The target was the molybdopterin synthase sulfur carrier subunit of Streptosporangium longisporum.

Target sequence: MARPVTLVTFVLPVALRHWAGESTEIRVFAVADREGGQPTLGSALDTLRRVHPSLEQRLRDDYGGIRRHITMFVCGENALHLGGLDCALPPAAEIFVLPALSRRQETTG

Starting antibody Fv, with heavy and light chains each numbered sequentially: VH: EVQLVESGGGLVQPGGSLRLSCATSGFTTKFALMSWVRQAPGKGLVWIGEVFLPEGFINYTPSLKDQFTISRDNAKNTLYLQMNSLRAEDTAVYYCTRFTFKLSRSSIEEYFYWGQGTLVTVSS VL: DIQMTQSPSSLSASVGDRVTITCRASQDIDNYLNWYQQKPGKAPKLLIYYADNLDSGVPSRFSGSGSGTDFTFTISSLQPEDIATYYCQQILDPPRTFGQGTKLEIK

Structure prediction before any mutation:
Amino acid sequence: MARPVTLVTFVLPVALRHWAGESTEIRVFAVADREGGQPTLGSALDTLRRVHPSLEQRLRDDYGGIRRHITMFVCGENALHLGGLDCALPPAAEIFVLPALSRRQETTG
Amino acid sequence: EVQLVESGGGLVQPGGSLRLSCATSGFTTKFALMSWVRQAPGKGLVWIGEVFLPEGFINYTPSLKDQFTISRDNAKNTLYLQMNSLRAEDTAVYYCTRFTFKLSRSSIEEYFYWGQGTLVTVSS
Amino acid sequence: DIQMTQSPSSLSASVGDRVTITCRASQDIDNYLNWYQQKPGKAPKLLIYYADNLDSGVPSRFSGSGSGTDFTFTISSLQPEDIATYYCQQILDPPRTFGQGTKLEIK
Repeated sequence: MARPVTLVTFVLPVALRHWAGESTEIRVFAVADREGGQPTLGSALDTLRRVHPSLEQRLRDDYGGIRRHITMFVCGENALHLGGLDCALPPAAEIFVLPALSRRQETTG
Repeated sequence: EVQLVESGGGLVQPGGSLRLSCATSGFTTKFALMSWVRQAPGKGLVWIGEVFLPEGFINYTPSLKDQFTISRDNAKNTLYLQMNSLRAEDTAVYYCTRFTFKLSRSSIEEYFYWGQGTLVTVSS
Repeated sequence: DIQMTQSPSSLSASVGDRVTITCRASQDIDNYLNWYQQKPGKAPKLLIYYADNLDSGVPSRFSGSGSGTDFTFTISSLQPEDIATYYCQQILDPPRTFGQGTKLEIK
């Protein structure tokens, strides 16, 4: 059995279009990491890092986490509520990237 | 026609409380960042705080957090600023702002809106 | 918190002059910076968002540039109606602080 693959679309806000050649969207393949698995947001971002590294750097930090001023919506829901990077991507998913929605991190003095 | 209308400003004595309202209308999307910003007479703009919609989490300027509370009533499309223990230095025009995201197939549109402001005067 | 240092605090220029205002952020804010114009007695008006994107209906004589920590706002040919106070605002991270403002006057 082959690993499942889906073509997904990152829909970009104005803040990020410079890093995508002024495109309003970028399409990438999201590949499941095992046979019988499901493609995930993390796998789509891994493909994005290979194809558009400057754009991906604005989305994830050096530790592979989604930057706190970036929110991604999949199927009308915040991906953080769907497992974050493990969020499963349906066929032809659109991933809406909303910037400037950062949360203040809690700190322990 | 989209609108942001602040209300509830007026004269209040030091130590008093006041609740400001920002009524919104005409917006077709729920995705937004709404904020309060103030400007003392002859002074610059000061960001007070914000709420992210639809999630509803709130951020404040730390020095103002104990004095001001942001809340919302989604059924009435209204944002509130509760102000407590007011002092003369809280005299300002208070503005409501909205950064709106309109999501559609393969597109994000972004719009910025300011209300007209409401004056709060804190004086004996 | 991110501090925004705007300069100059005031300036006078003649109609037709090129006017430049700068903002410096205390840390890297990428392109997450807006510029506003405020005329006396009015609410601020957005001119430029994300450093260099002109808002709809804003005259082309207005422009912005920069990324990271250093940002520039330019009026290519000053007009009489450009008398206003101009503000930058960082919009990366709360508190979303404003610069101190630049009061622009016509000679």

All structures were modeled, and all binding outcomes were predicted from them rather than measured.

## Mutant 1: heavy I108->Y

After heavy I108->Y, the binder showed a large predicted loss in affinity relative to the starting design. In CDR-H3, the isoleucine had nestled among target V11, L12, P13, F96 and L98, with a backbone hydrogen bond to R17. Tyrosine kept only P13 and L98 and bonded to the V97 backbone instead. This hydrophobic site probably could not accommodate the longer, rigid ring.

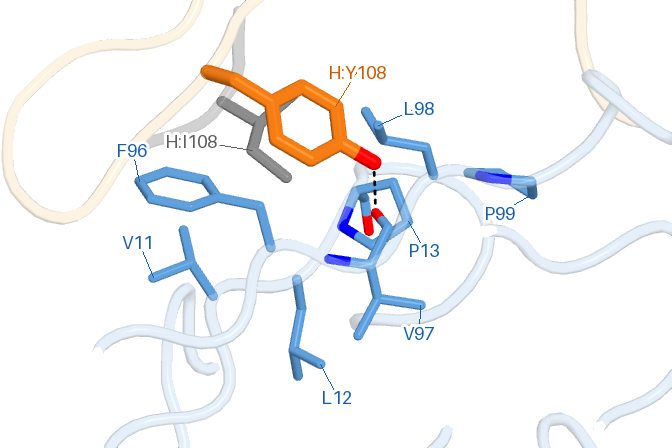
Heavy I108->Y beside target V11, P13, F96, V97 and L98, with the old side chain gray, the new one orange and the target blue. Here and below, any dashes link polar atoms that lie close in one sampled model; the text counts only contacts that most of the models share.

## Mutant 2: heavy E55->L

Taken alone, heavy E55->L was predicted to bind about as tightly as the running best, still the starting design. The CDR-H2 glutamate had hydrogen-bonded to target N78, whereas leucine only grazed N78 and F73. That bond appeared dispensable, and the replacement was not kept.

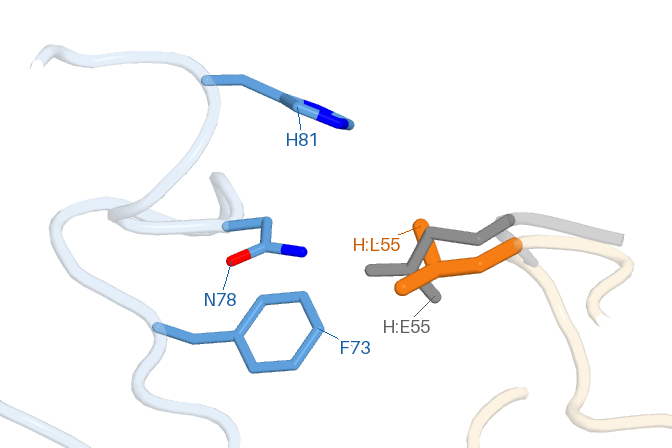
Heavy E55->L with target F73, N78 and H81.

## Mutant 3: heavy F31->D

The computed effect of heavy F31->D on binding was a reduction. In CDR-H1, aspartate still met target F73, as phenylalanine had, but the binder shifted and lost hydrogen bonds from heavy I108 to target R17 and heavy E110 to target V14. A small, charged group was probably a poor partner for the target's ring.

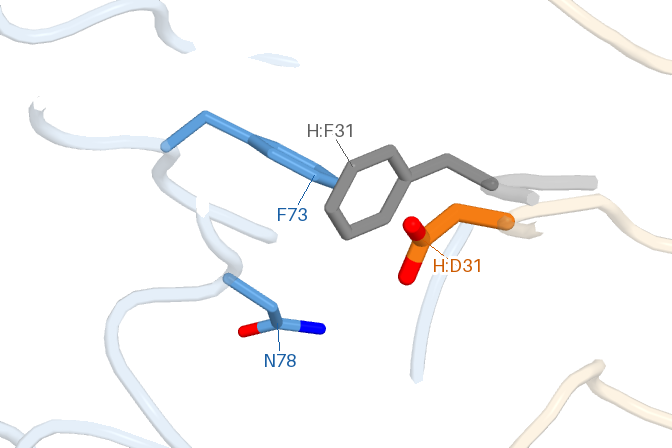
Heavy F31->D near target F73 and N78, with the old binder laid onto the new pose.

## Mutant 4: heavy F31->S

With heavy F31->S, predicted recognition of the target deteriorated. Serine also touched target F73, yet heavy I108 again lost its bond to target R17, and heavy F101 parted from target P99. Since an uncharged residue also fared worse, losing the aromatic ring seemed to matter more than introducing a charge.

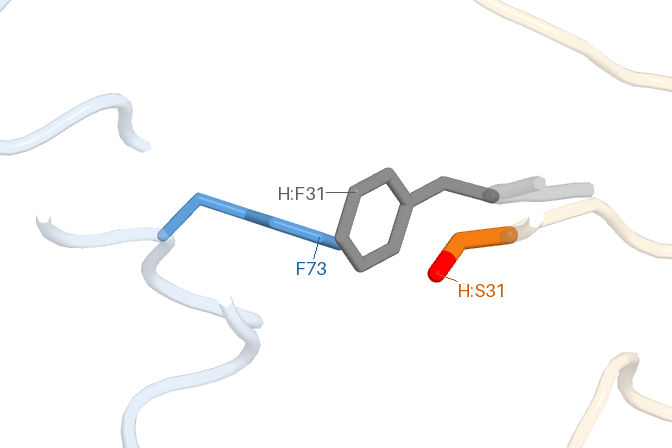
Heavy F31->S near target F73, with the old binder laid onto the new pose.

## Mutant 5: light Y32->T

Light Y32->T brought a predicted loss in affinity. The CDR-L1 tyrosine had lain against target A15, H69, P99 and A100, while threonine made no lasting contact. New contacts from light D30 and N31 to target W19 apparently did not compensate.

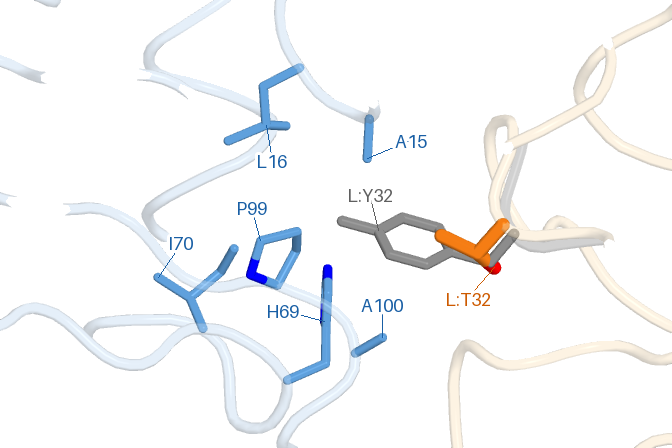
Light Y32->T with target A15, H69, P99 and A100.

## Mutant 6: light Y32->N

The light Y32->N mutant was expected to bind about as tightly as the running best and was not kept. Asparagine surrendered the tyrosine's packing and merely brushed target A15, while heavy S106 gained a backbone hydrogen bond to target T24. The ring was therefore not indispensable, and the contacts did not clearly explain why asparagine fared better than threonine.

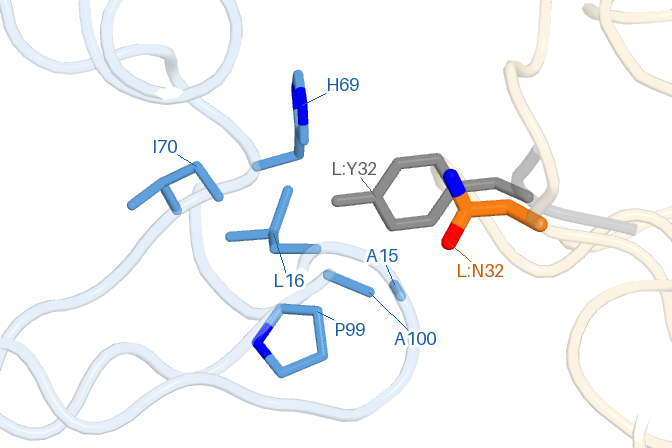
Light Y32->N with target A15, H69, P99 and A100.

## Mutant 7: light Y50->E

Judged against the running best, light Y50->E reduced predicted binding. The CDR-L2 tyrosine had covered target V14 and A15. Glutamate kept A15 and hydrogen-bonded to its backbone but let go of V14. A carboxylate is costly to strip of water, and probably suited this nonpolar patch poorly.

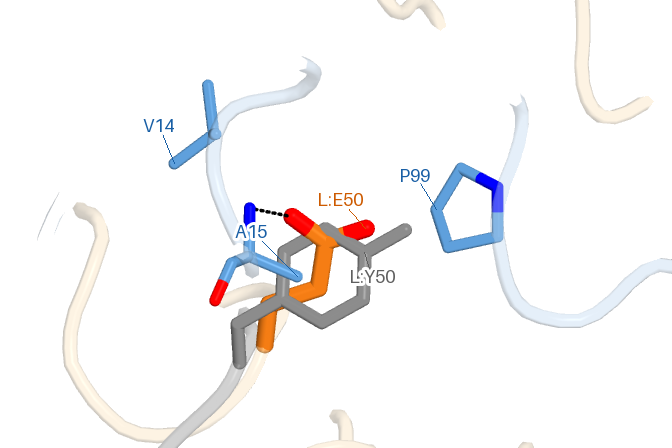
Light Y50->E with target V14, A15 and P99.

## Mutant 8: heavy F31->Y

When heavy F31->Y was made, predicted recognition improved, and the mutant became the running best. Tyrosine preserved the ring contact with target F73, consistent with the aromatic preference suggested by aspartate and serine. Elsewhere, target R104 gained a salt bridge with light D93, plus packing and a backbone hydrogen bond with light P94. How the added hydroxyl favored these distant contacts was unclear.

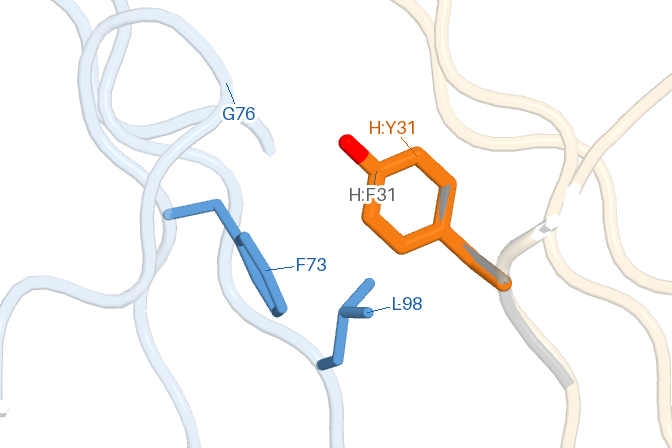
Heavy F31->Y with target F73, G76 and L98.

## Mutant 9: heavy F99->W

After heavy F99->W, the binder showed a predicted gain in affinity over the running best, and the replacement was carried forward with heavy Y31. The CDR-H3 phenylalanine had made no consistent target contact, but tryptophan reached target A100, plausibly filling space the smaller ring had left. Heavy F57 also gained contact with target L101, although heavy E110 and light Y32 lost some packing.

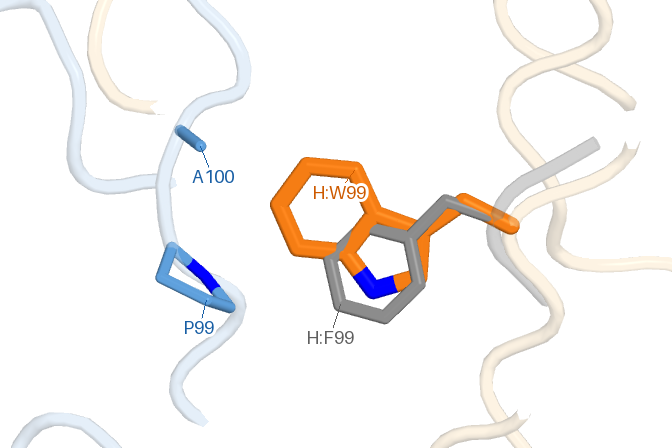
Heavy F99->W with target P99 and A100.

## Mutant 10: heavy P54->G

The heavy P54->G mutant was predicted to bind more tightly and became the running best. Neither residue at this CDR-H2 position made sustained contact with the target. However, heavy K30 and Y31 gained hydrogen bonds to the target G76 backbone, and heavy Y31 reached target L98. Exchanging rigid proline for flexible glycine may have let the neighboring CDR-H1 settle closer.

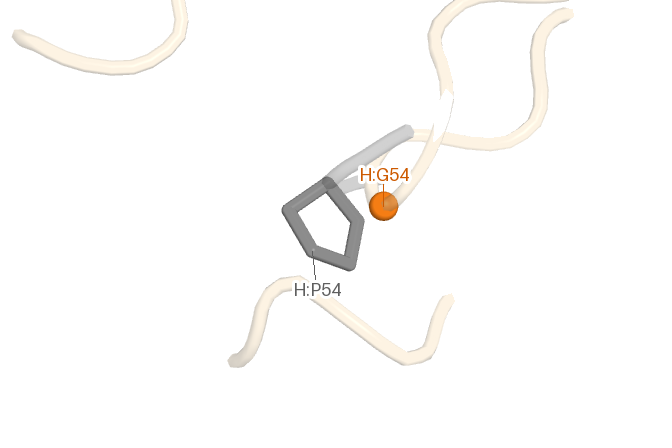
Heavy P54->G, with no target residue close enough to be drawn.

## Mutant 11: light Y50->L

The computed effect of light Y50->L was roughly neutral, and tyrosine was retained. Unlike glutamate, leucine maintained contact with both target V14 and A15. The patch seemed to need hydrophobic cover, though not necessarily a ring.

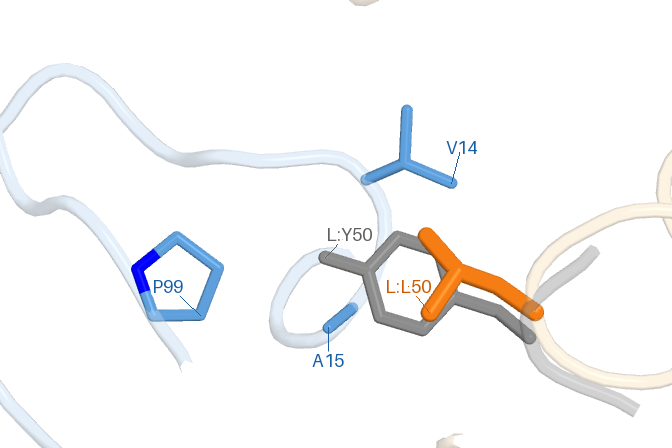
Light Y50->L with target V14, A15 and P99.

## Mutant 12: heavy I58->T

With heavy I58->T, predicted recognition continued essentially unaltered, so the running best stood. The CDR-H2 isoleucine had only skimmed target Q105 and T107, and threonine held no contact. This peripheral side chain probably contributed little.

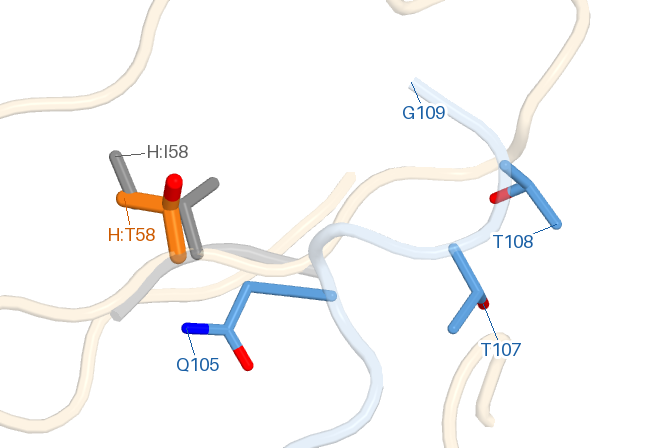
Heavy I58->T with target Q105 and T107.

## Mutant 13: heavy R105->F

Heavy R105->F left predicted affinity on a par with the running best and was not adopted. The CDR-H3 arginine had scarcely reached target E94, while phenylalanine rested against it. Presumably there was little charge pairing to lose, and little to gain from a ring beside an acidic residue.

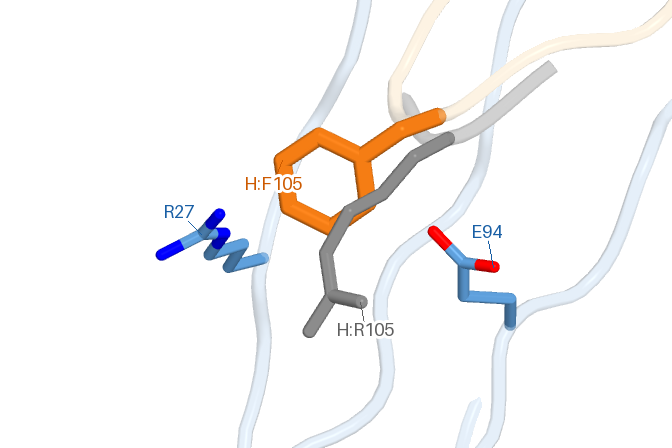
Heavy R105->F with target R27 and E94.

## Mutant 14: light N31->L

The light N31->L mutant was expected to bind about as tightly as the running best, which stayed in place. The CDR-L1 asparagine had hydrogen-bonded to the target A15 backbone, whereas leucine made only glancing contact. The bond may have been worth little more than one to water.

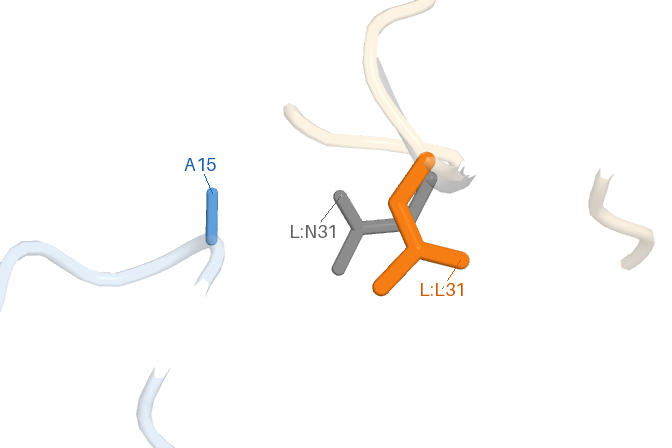
Light N31->L with target A15.

## Mutant 15: light Y50->F

Light Y50->F had an approximately neutral effect on predicted binding and was not kept. Phenylalanine covered target V14 and A15 as tyrosine had. Together with the leucine and glutamate results, this suggested that nonpolar surface mattered here and the hydroxyl did not.

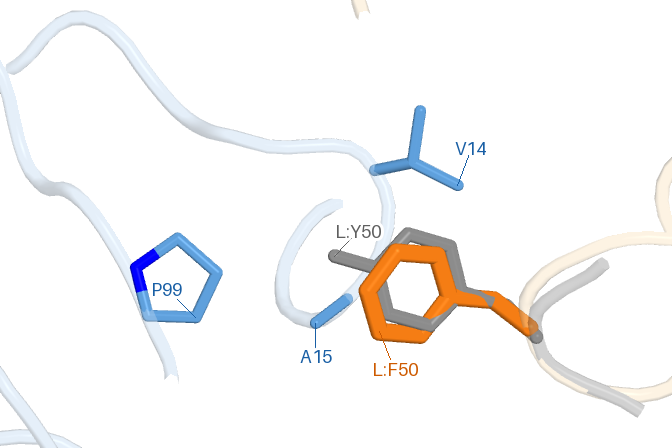
Light Y50->F with target V14, A15 and P99.

## The final design and the target's preferences

The best design overall carried heavy F31->Y + P54->G + F99->W. Its predicted binding was far better than that of the starting design, and its interface was modeled with confidence.

Final sequence: VH: EVQLVESGGGLVQPGGSLRLSCATSGFTTKYALMSWVRQAPGKGLVWIGEVFLGEGFINYTPSLKDQFTISRDNAKNTLYLQMNSLRAEDTAVYYCTRWTFKLSRSSIEEYFYWGQGTLVTVSS VL: DIQMTQSPSSLSASVGDRVTITCRASQDIDNYLNWYQQKPGKAPKLLIYYADNLDSGVPSRFSGSGSGTDFTFTISSLQPEDIATYYCQQILDPPRTFGQGTKLEIK

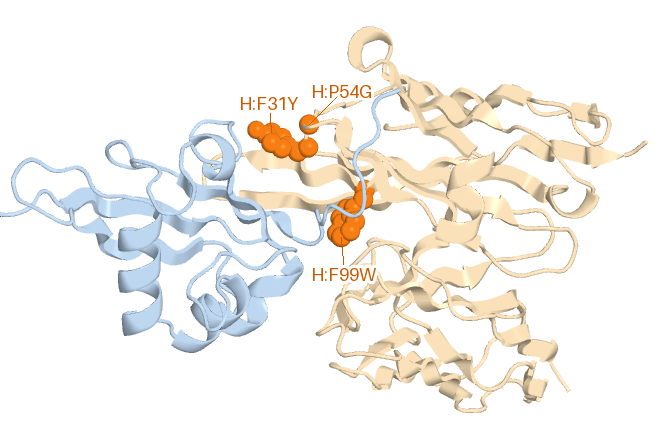
The whole final complex, with the target pale blue, the binder pale orange and side chains that differ from the start as orange spheres.

The predictions favored a largely hydrophobic interface with well-matched side chains: isoleucine at heavy 108 among target V11, L12, P13 and F96, an aromatic residue at heavy 31 against target F73, preferably tyrosine, and tryptophan at heavy 99 against target A100. They also favored glycine at heavy 54, probably for loop flexibility, and tyrosine, phenylalanine or leucine at light 50 over target V14 and A15. Heavy F101 and L103 covered target L98, P99 and F96, and light D93 paired with target R68, but these positions were not varied.

Heavy 55, 58 and 105 and light 31 tolerated the replacements tried, and light 32 accepted asparagine. The predictions argued against small polar or acidic residues at heavy 31, threonine at light 32, glutamate at light 50 and, most strongly, tyrosine at heavy 108.